# A Nanobody Against the Aromatic Face of a UPF0213 Protein

A phenylalanine sits on a helix of our target, the bacterial UPF0213 protein encoded in the ldhD 5' region, flanked by other aromatic residues and close to several charged ones. The binder facing it is a nanobody. Every structure and binding outcome here is a computer prediction, not a measurement.

Target sequence: MEAPSENGFYFYVLWCADQTLYTGYTVNLKQRVARHNSGQGAKYTRVPKRRPVQLLYYESFENQHDAMSAEYFFKKQSRKEKLKYLKNNGVIVTTFSH

Starting nanobody: QVQLVESGGGLVQAGGSLRLSCAASGYKESISAMGWFRQAPGKEREGVAAMISSDSSKLYADSVKGRFTISRDKGKNTVYLQMDSLKPEDTATYYCAAKTYKRGGGGTIQWGQGTQVTVSS

Here is the predicted structure of the unmutated complex.
């Protein structure tokens, strides 16, 4: 999924190279994804096996508070529930065996 | 659309209890989660507790674990927050929130009007 270049209030979900999910909030999603991929993002994505990341999903909001609240709701879910939420929004990930 | 109505706030002495309720009405799509946020004067609104609709799992902020319990009634999208062992630091406006699945290009969270909880020392 291509990240919007305009500033806004974004809750977002990344697909990491180790097939894990990362959830975040940002005002500039394109820049934030680039920072994750450069290893200058969150502690979680600084681990090399988790990069490159792909933008899997995002939602835009009218303000920071709503975006961060959506992040709170989503990131506290189990992996199974996160994947179900994404599927209900038309996003399906394919896992590969090692 | 979802409309949320909170009730149960008030003034209570430290060590006391309150029970907040939030009734959802008018919603048509799946609510993915319901929960409680709070905002004290001069502070950012913070998540307190949430219940995930699909598996009924419960989430709590560290500051309230063991003191607050979220629950829901069957068949009536109503969530409750039982607040025990209240502290002055719990004083805030408490907001019910419902996260719904994304519609169109934007995300949605519905908020209640808020109910005041004041804990006196």
């Amino acid at each position: 999924m291509e990240a919007p270049s305009e500033n806004g209030f974004y809750f977002y979900v990344l697909w990491c190279a180790d097939q894990t999910l990362y959830t975040g909030y940002t005002v500039n999603l394109k820049q934030r994804v680039a920072r994750h991929n450069s290893g200058q993002g969150a502690k979680y994505t600084r681990v090399p096996k988790r990069r490159p990341v792909q933008l899997l999903y995002y939602e835009s909001f009218e303000n920071q508070h709503d975006a961060m609240s959506a992040e709170y709701f989503f990131k506290k879910q189990s992996r199974k529930e996160k994947l179900k939420y994404l599927k209900n929004n038309g996003v399906i990930v394919t896992t590969f065996s090692h | 659309q979802v409309q949320l109505v909170e009730s149960g706030g008030g003034l209570v002495q430290a060590g006391g209890s309150l029970r907040l309720s939030c009734a959802a009405s008018g919603y048509k799509e799946s609510i993915s989660a319901m929960g409680w946020f709070r905002q004290a004067p001069g502070k950012e609104r913070e998540g307190v507790a949430a219940m995930i609709s699909s598996d009924s799992s419960k989430l709590y902020a560290d500051s309230v674990k063991g003191r607050f319990t979220i629950s829901r009634d069957k068949g009536k999208n109503t969530v409750y927050l039982q607040m025990d062992s209240l502290k002055p630091e719990d004083t805030a406006t408490y907001y019910c929130a419902a996260k719904t699945y994304k519609r169109g290009g934007g995300g949605t969270i519905q908020w209640g009007q808020g109910t005041q909880v004041t804990v006196s020392s």

Numbering runs sequentially along each chain, not by an antibody scheme. That phenylalanine is the target's Phe73. Each round makes substitutions in the best nanobody so far, called the template, and is compared with it. Substituted residues are always the binder's, and the partners they touch are the target's.

## The rim around Tyr85 and the neighboring strand

Round 1 makes Ser32Trp in CDR1 and Tyr101Lys in CDR3. Both original residues rest against the target's Tyr85, and Tyr101 also hydrogen-bonds to Asn88. The predicted verdict is strongly beneficial, and this becomes the template. Trp32 spreads across Lys84, Tyr85 and Asn88, while Lys101 only grazes Asn88 and Asn89. The broad indole plausibly buries more surface, though the pair shares the credit.

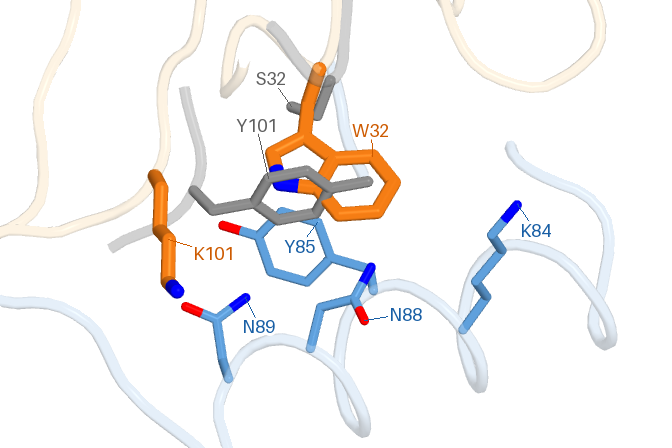
Ser32Trp and Tyr101Lys beside target Lys84, Tyr85, Asn88 and Asn89, with old side chains gray, new ones orange and target residues blue. The close-ups each come from a single predicted structure, whose polar contacts are dashed; the text counts only contacts that most of the models share.

Round 2 combines Gly35Asn, Ile52Leu and Gly107Ala. Gly35 in CDR1 skims the target's Phe73, Ile52 in CDR2 leans on Gln77, and Gly107 in CDR3 forms a backbone hydrogen bond with Ser60. The model says the interface is greatly weakened, and finds no reliable binding arrangement. Either glycine may occupy a spot too tight for a side chain.

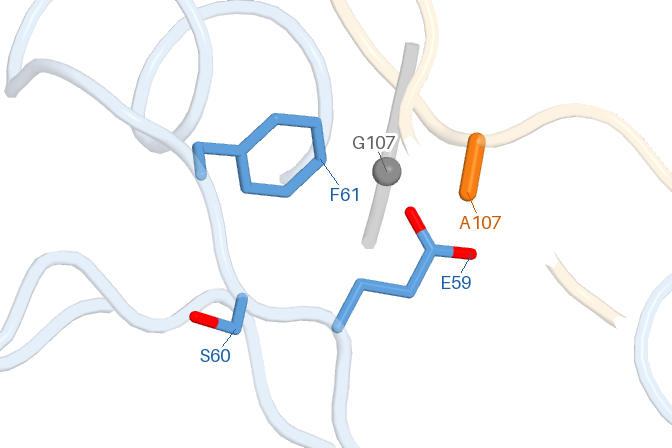
Gly107Ala near target Glu59, Ser60 and Phe61.

Round 3 pairs Ile52Gln, at the Gln77 contact, with Lys102Tyr, whose CDR3 lysine lies along the target's Tyr57 and Glu59. Under these substitutions, predicted binding is far worse, with no convincing pose. Losing a positive charge near Glu59 could matter, as could making position 52 polar.

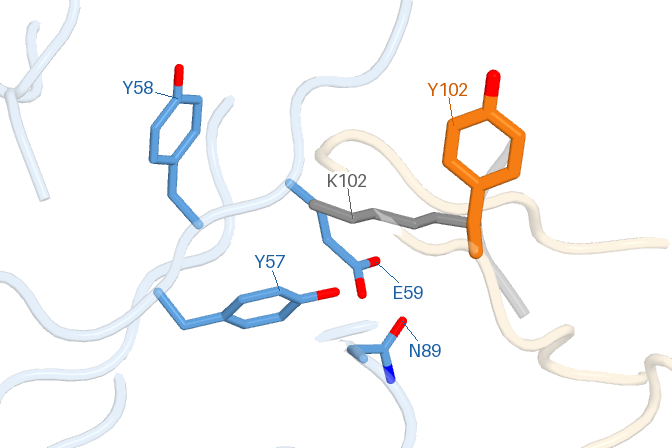
Lys102Tyr with target Tyr57, Tyr58, Glu59 and Asn89.

## CDR3 on the Phe73 helix

Round 4 tries Lys99Phe. The CDR3 lysine forms a salt bridge with the target's Glu59, hydrogen-bonds to Tyr85 and lies against Ala70 and Phe73. Once it is replaced, the modelled interaction is badly undermined and the complex becomes uncertain. A ring can make neither polar bond, and in these surroundings it apparently cannot compensate.

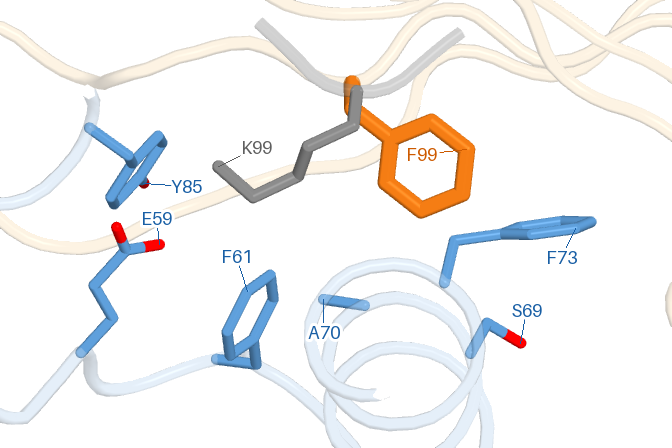
Lys99Phe among target Glu59, Phe61, Ala70, Phe73 and Tyr85.

Round 5 makes Ile109Phe, where the CDR3 isoleucine nestles against the target's Asp66, Ser69, Ala70 and Phe73. For this variant, the interface is expected to bind much worse, and no dependable pose emerges. The ring is probably too bulky so close to the helix.

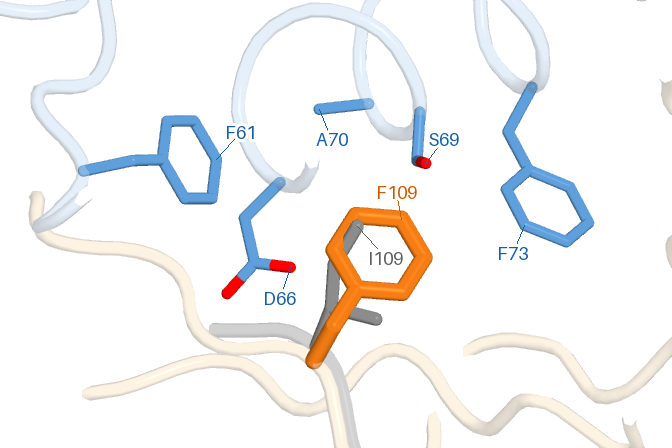
Ile109Phe beside target Phe61, Asp66, Ser69, Ala70 and Phe73.

Round 6 brings together Lys99Phe, Gly106Arg and Ile109Val. Lys99 and Ile109 hold the contacts just described, and Gly106 brushes the target's Ser60. Taken together, the three are predicted to bind more tightly, and all enter the template.

The pose shifts. Phe99 covers the target's Ser69, Ala70 and Phe73, Val109 meets Phe61 and Asp66, and Arg106 still only brushes Ser60. Elsewhere, the binder's Trp32 trades Asn88 for Phe74, Ser57 gains a hydrogen bond to Glu81, and Leu59 reaches Phe73, while Ala33 leaves Phe73 and Phe37 leaves Tyr72. Since Lys99Phe fares badly alone, its companions matter. Perhaps the smaller valine makes room for the ring, though an arginine contribution cannot be excluded.

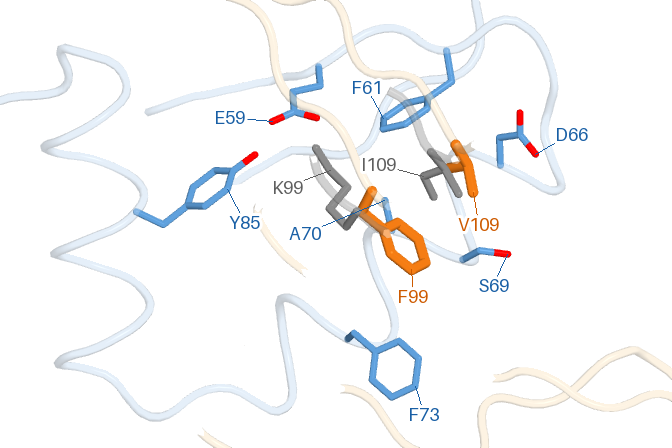
Lys99Phe and Ile109Val around target Phe61, Asp66, Ser69, Ala70 and Phe73.

## The edges of the central patch

Round 7 tests Leu59Asp and Gly107Asn. Leu59 in CDR2 touches the target's Phe73, Lys76 and Gln77, and Gly107 bonds to the Ser60 backbone. The computed verdict is severely detrimental, leaving no credible pose. A carboxylate likely suits the Phe73 ring poorly, even with Lys76 nearby, and asparagine may disturb the backbone pairing.

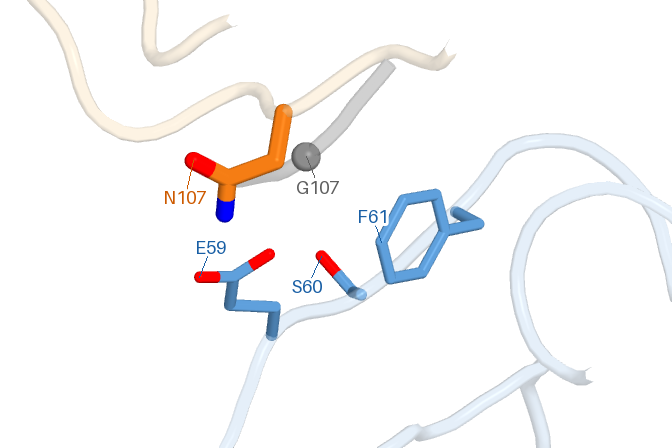
Gly107Asn beside target Glu59, Ser60 and Phe61.

Round 8 makes Ile52Leu, Ser57Arg and Thr108Ser. Ile52 rests on the target's Gln77, Ser57 in CDR2 hydrogen-bonds to Glu81, and Thr108 in CDR3 skims Phe61. The model says these sharply weaken the interface, and cannot place the nanobody with confidence. Arginine near glutamate sounds favorable, but it may not fit, and the other substitutions could equally be responsible.

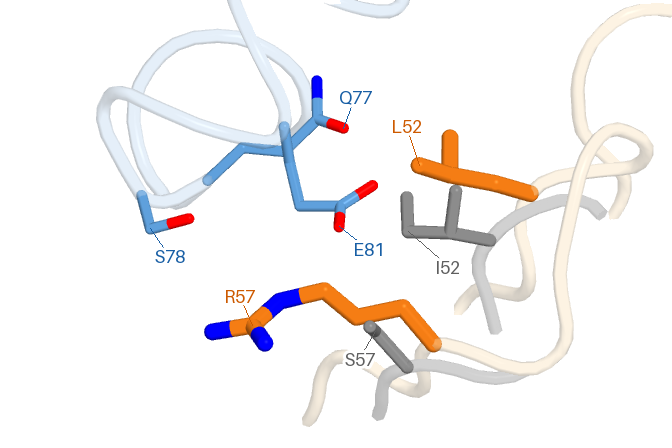
Ser57Arg and Ile52Leu near target Gln77, Ser78 and Glu81.

Round 9 tries Lys101Thr, where the lysine lightly touches the target's Glu59, Tyr85 and Asn89. Under this substitution, predicted binding is essentially unaffected, so the template keeps lysine. Thr101 hydrogen-bonds to Glu59 and Tyr85, but such bonds may only repay the cost of displacing water.

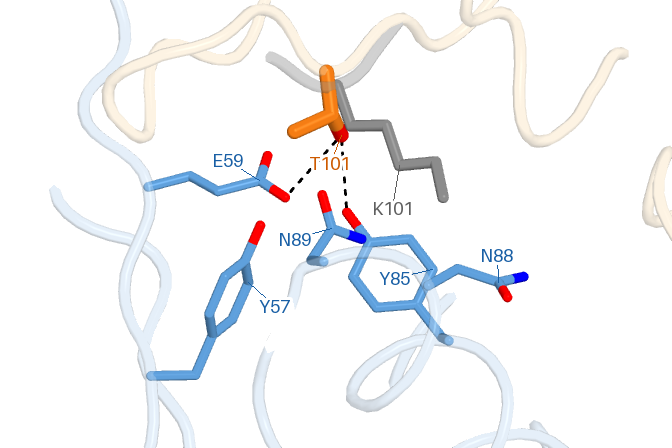
Lys101Thr with target Tyr57, Glu59, Tyr85, Asn88 and Asn89.

## From Phe74 to Glu81

Round 10 pairs Trp32Tyr with Val109Ile. The tryptophan lies against the target's Phe74 and Tyr85, the valine against Phe61 and Asp66. Once both are made, the predicted interaction is heavily undermined, with no trustworthy pose. Tyrosine may cover too little surface, or isoleucine may crowd the binder's Phe99.

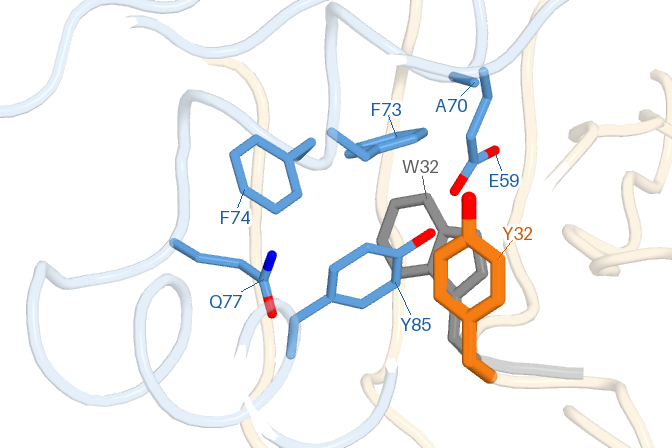
Trp32Tyr laid onto the earlier design's pose, near target Phe73, Phe74, Gln77 and Tyr85.

Round 11 makes Leu59Pro and Thr108Ile. Leu59 spans the target's Phe73, Lys76 and Gln77, while Thr108 hardly reaches Phe61. For this variant, the interface is expected to bind far worse. Pro59 keeps Phe73 and Lys76 but loses Gln77, Ile108 adds little, and the binder's Gly105 loses its backbone bond to Ser60. Proline's shorter reach and rigid backbone may contribute.

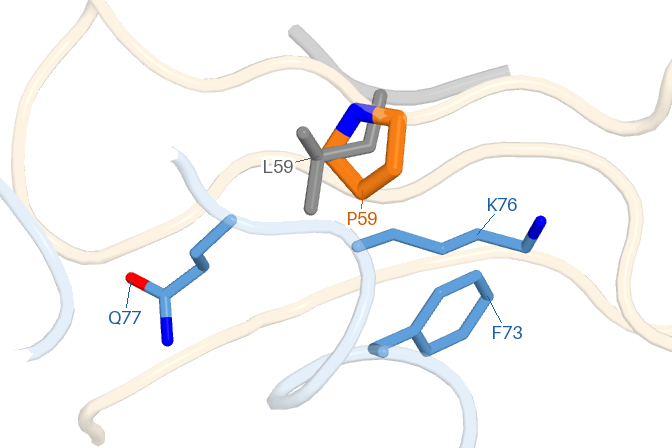
Leu59Pro facing target Phe73, Lys76 and Gln77.

Round 12 makes Ser57Gly, at the serine that hydrogen-bonds to the target's Glu81. Taken alone, this variant may well bind as tightly as the template, according to the model, and serine stays. Gly57 scarcely meets Glu81, while the binder's Lys101 settles against the target's Glu59. The lost bond appears dispensable.

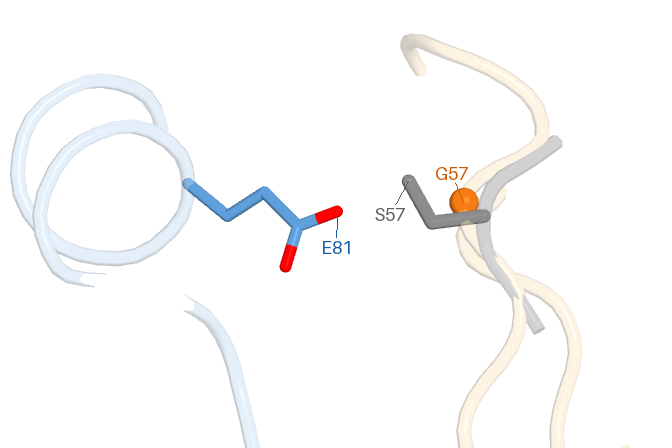
Ser57Gly beside target Glu81.

Round 13 combines Trp32Tyr, at the target's Phe74 and Tyr85, with Thr108Asp, at the faint Phe61 contact. The predicted verdict is strongly detrimental, and no clear pose forms. The smaller ring is one suspect, and an added negative charge facing an acidic part of the target is another.

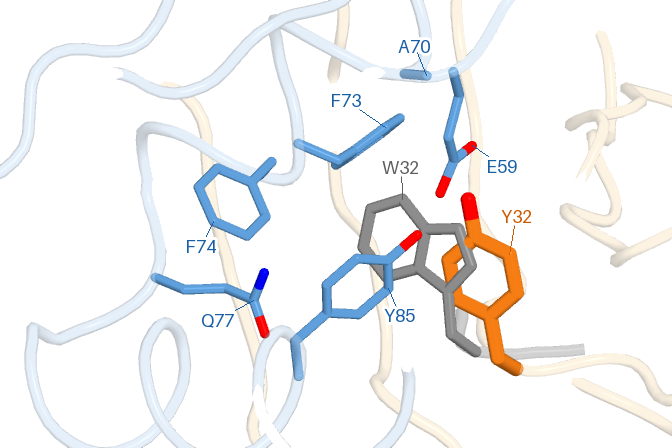
Trp32Tyr near target Phe73, Phe74, Gln77 and Tyr85.

Round 14 isolates Trp32Tyr, changing only the ring against Phe74 and Tyr85. The model says this greatly weakens the interface, again without a reliable pose. Tryptophan's larger surface seems necessary to span those two target rings. This substitution could by itself account for rounds 10 and 13, so they say little about Val109Ile or Thr108Asp.

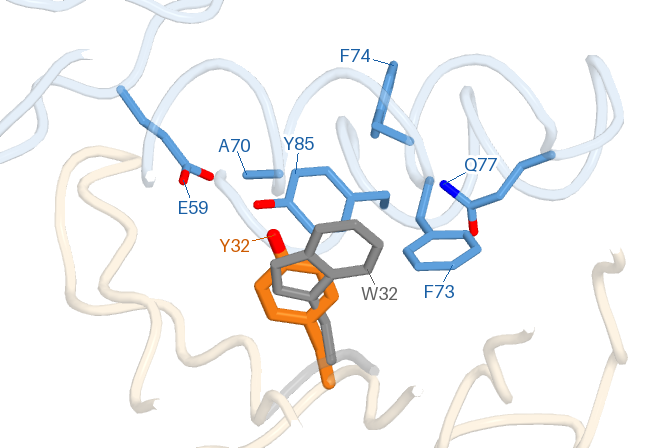
Trp32Tyr laid onto the earlier design's pose, with target Phe73, Phe74, Gln77 and Tyr85.

Round 15 tries Asp55Ser in CDR2, where the aspartate sits close to the target's likewise negative Glu81. Under this substitution, predicted binding is better, and Ser55 joins the template. The serine makes almost no contact with Glu81, so the gain probably comes from relieving repulsion.

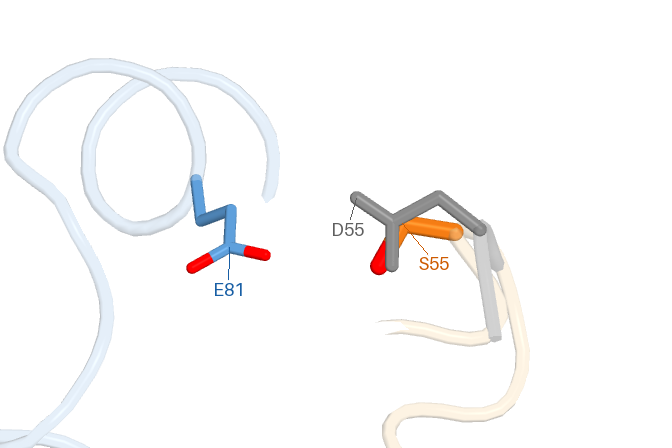
Asp55Ser next to target Glu81.

## The side chains around Phe73

Round 16 pairs Ala50Pro with Lys101Leu. Ala50 in CDR2 touches the target's Phe73, and Lys101 now hydrogen-bonds to Asn89. Once both are made, the modelled interaction is seriously undermined. Pro50 reaches Phe73 and Lys76, and Leu101 meets Glu59, Phe61 and Tyr85, but the binder's Leu59 loses Phe73 and Gln77. Proline may distort its strand, or leucine may shield the target's Glu59 from water without bonding to it.

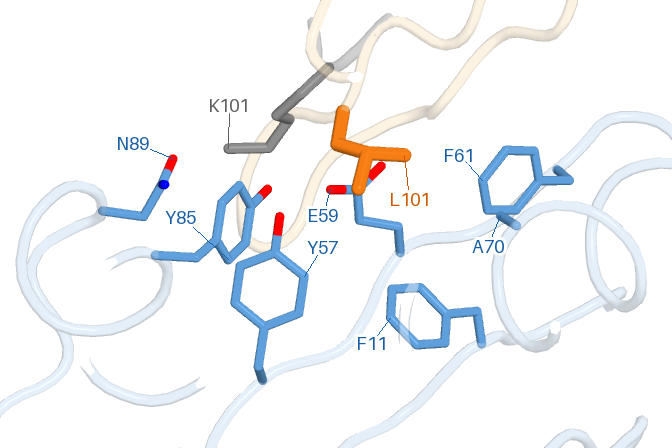
Lys101Leu among target Tyr57, Glu59, Phe61, Tyr85 and Asn89.

Round 17 makes Leu59Val, Phe99Ala and Gly105Ala. Leu59 and Phe99 both press on the target's Phe73, and Gly105 in CDR3 bonds to the Ser60 backbone. For this variant, the interface is predicted to bind much worse. Val59 retains only Lys76, Ala99 only Phe73, and Ala105 has no lasting contact. The binder's Trp32 and Ala33 move onto Phe73, but its framework loses His65. Thinner packing and the missing backbone bond are both plausible causes.

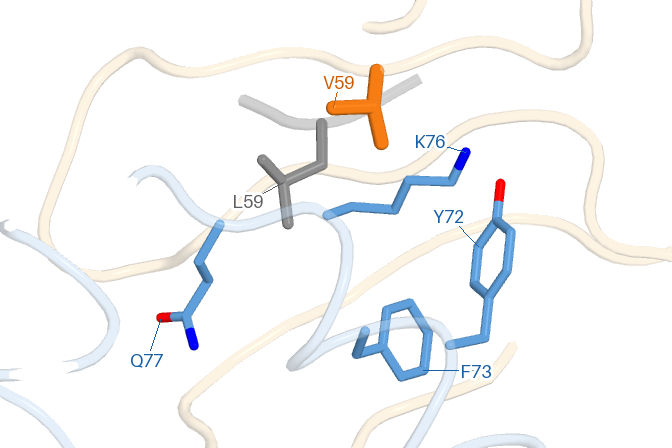
Leu59Val near target Tyr72, Phe73, Lys76 and Gln77.

Round 18 tests Leu59Tyr and Phe99Tyr. Leu59 covers the target's Phe73, Lys76 and Gln77, and Phe99 covers Ser69, Ala70 and Phe73. Together, the tyrosines are expected to bind far less tightly, and the pose is unresolved. Position 59 may lack room for a ring, or the hydroxyl at 99 may be buried without a partner.

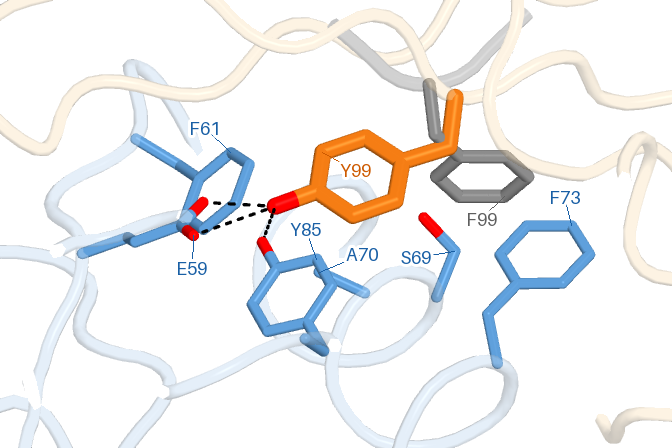
Phe99Tyr with target Glu59, Phe61, Ser69, Ala70, Phe73 and Tyr85.

Round 19 combines Ala50Val, Ile52Thr and Phe99Tyr. Ala50 and Phe99 contact the target's Phe73, and Ile52 contacts Gln77. The computed verdict is severely detrimental, with no convincing complex. Tyr99 recurs here, but crowding at 50 or lost nonpolar surface at 52 could also explain it.

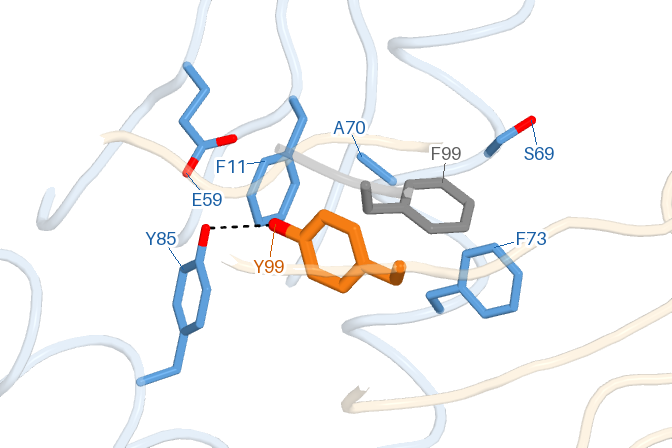
Phe99Tyr near target Glu59, Ser69, Ala70, Phe73 and Tyr85.

## What this target wants

The best design comes from round 15 and carries Ser32Trp, Asp55Ser, Lys99Phe, Tyr101Lys, Gly106Arg and Ile109Val. Its interface is confidently modelled, and it is predicted to bind far better than the starting nanobody.

Final sequence: QVQLVESGGGLVQAGGSLRLSCAASGYKESIWAMGWFRQAPGKEREGVAAMISSSSSKLYADSVKGRFTISRDKGKNTVYLQMDSLKPEDTATYYCAAFTKKRGGRGTVQWGQGTQVTVSS

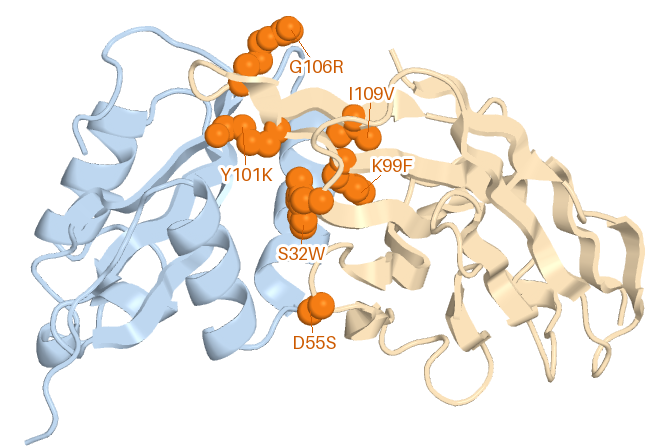
The whole final complex, with the target pale blue, the binder pale orange and side chains that differ from the start as orange spheres.

The predictions favor a snug nonpolar enclosure of the target's Phe73, built from the binder's Phe37, Ala50, Leu59 and Phe99. Phe99 is favored only in company with Val109 and Arg106. Tryptophan at 32 covers the target's Phe74 and Tyr85, where tyrosine falls well short.

Around that core, the binder's Gly105 and Gly107 pair with the target's Ser60 backbone, Ile52 rests on Gln77, and framework residues Arg45 and Trp111 meet His65, with Trp111 also bonding to Asp66. Every variant altering positions 50, 52, 59, 105 or 107 is predicted to bind much worse, though always with other substitutions present.

At the rim, the predictions tolerate serine or glycine at binder position 57 and lysine or threonine at 101, and prefer neutral serine at 55. They argue against a negative charge beside the target's Glu81, a bulky ring at binder position 109, and replacing Lys99 with phenylalanine while its neighbors stay unchanged.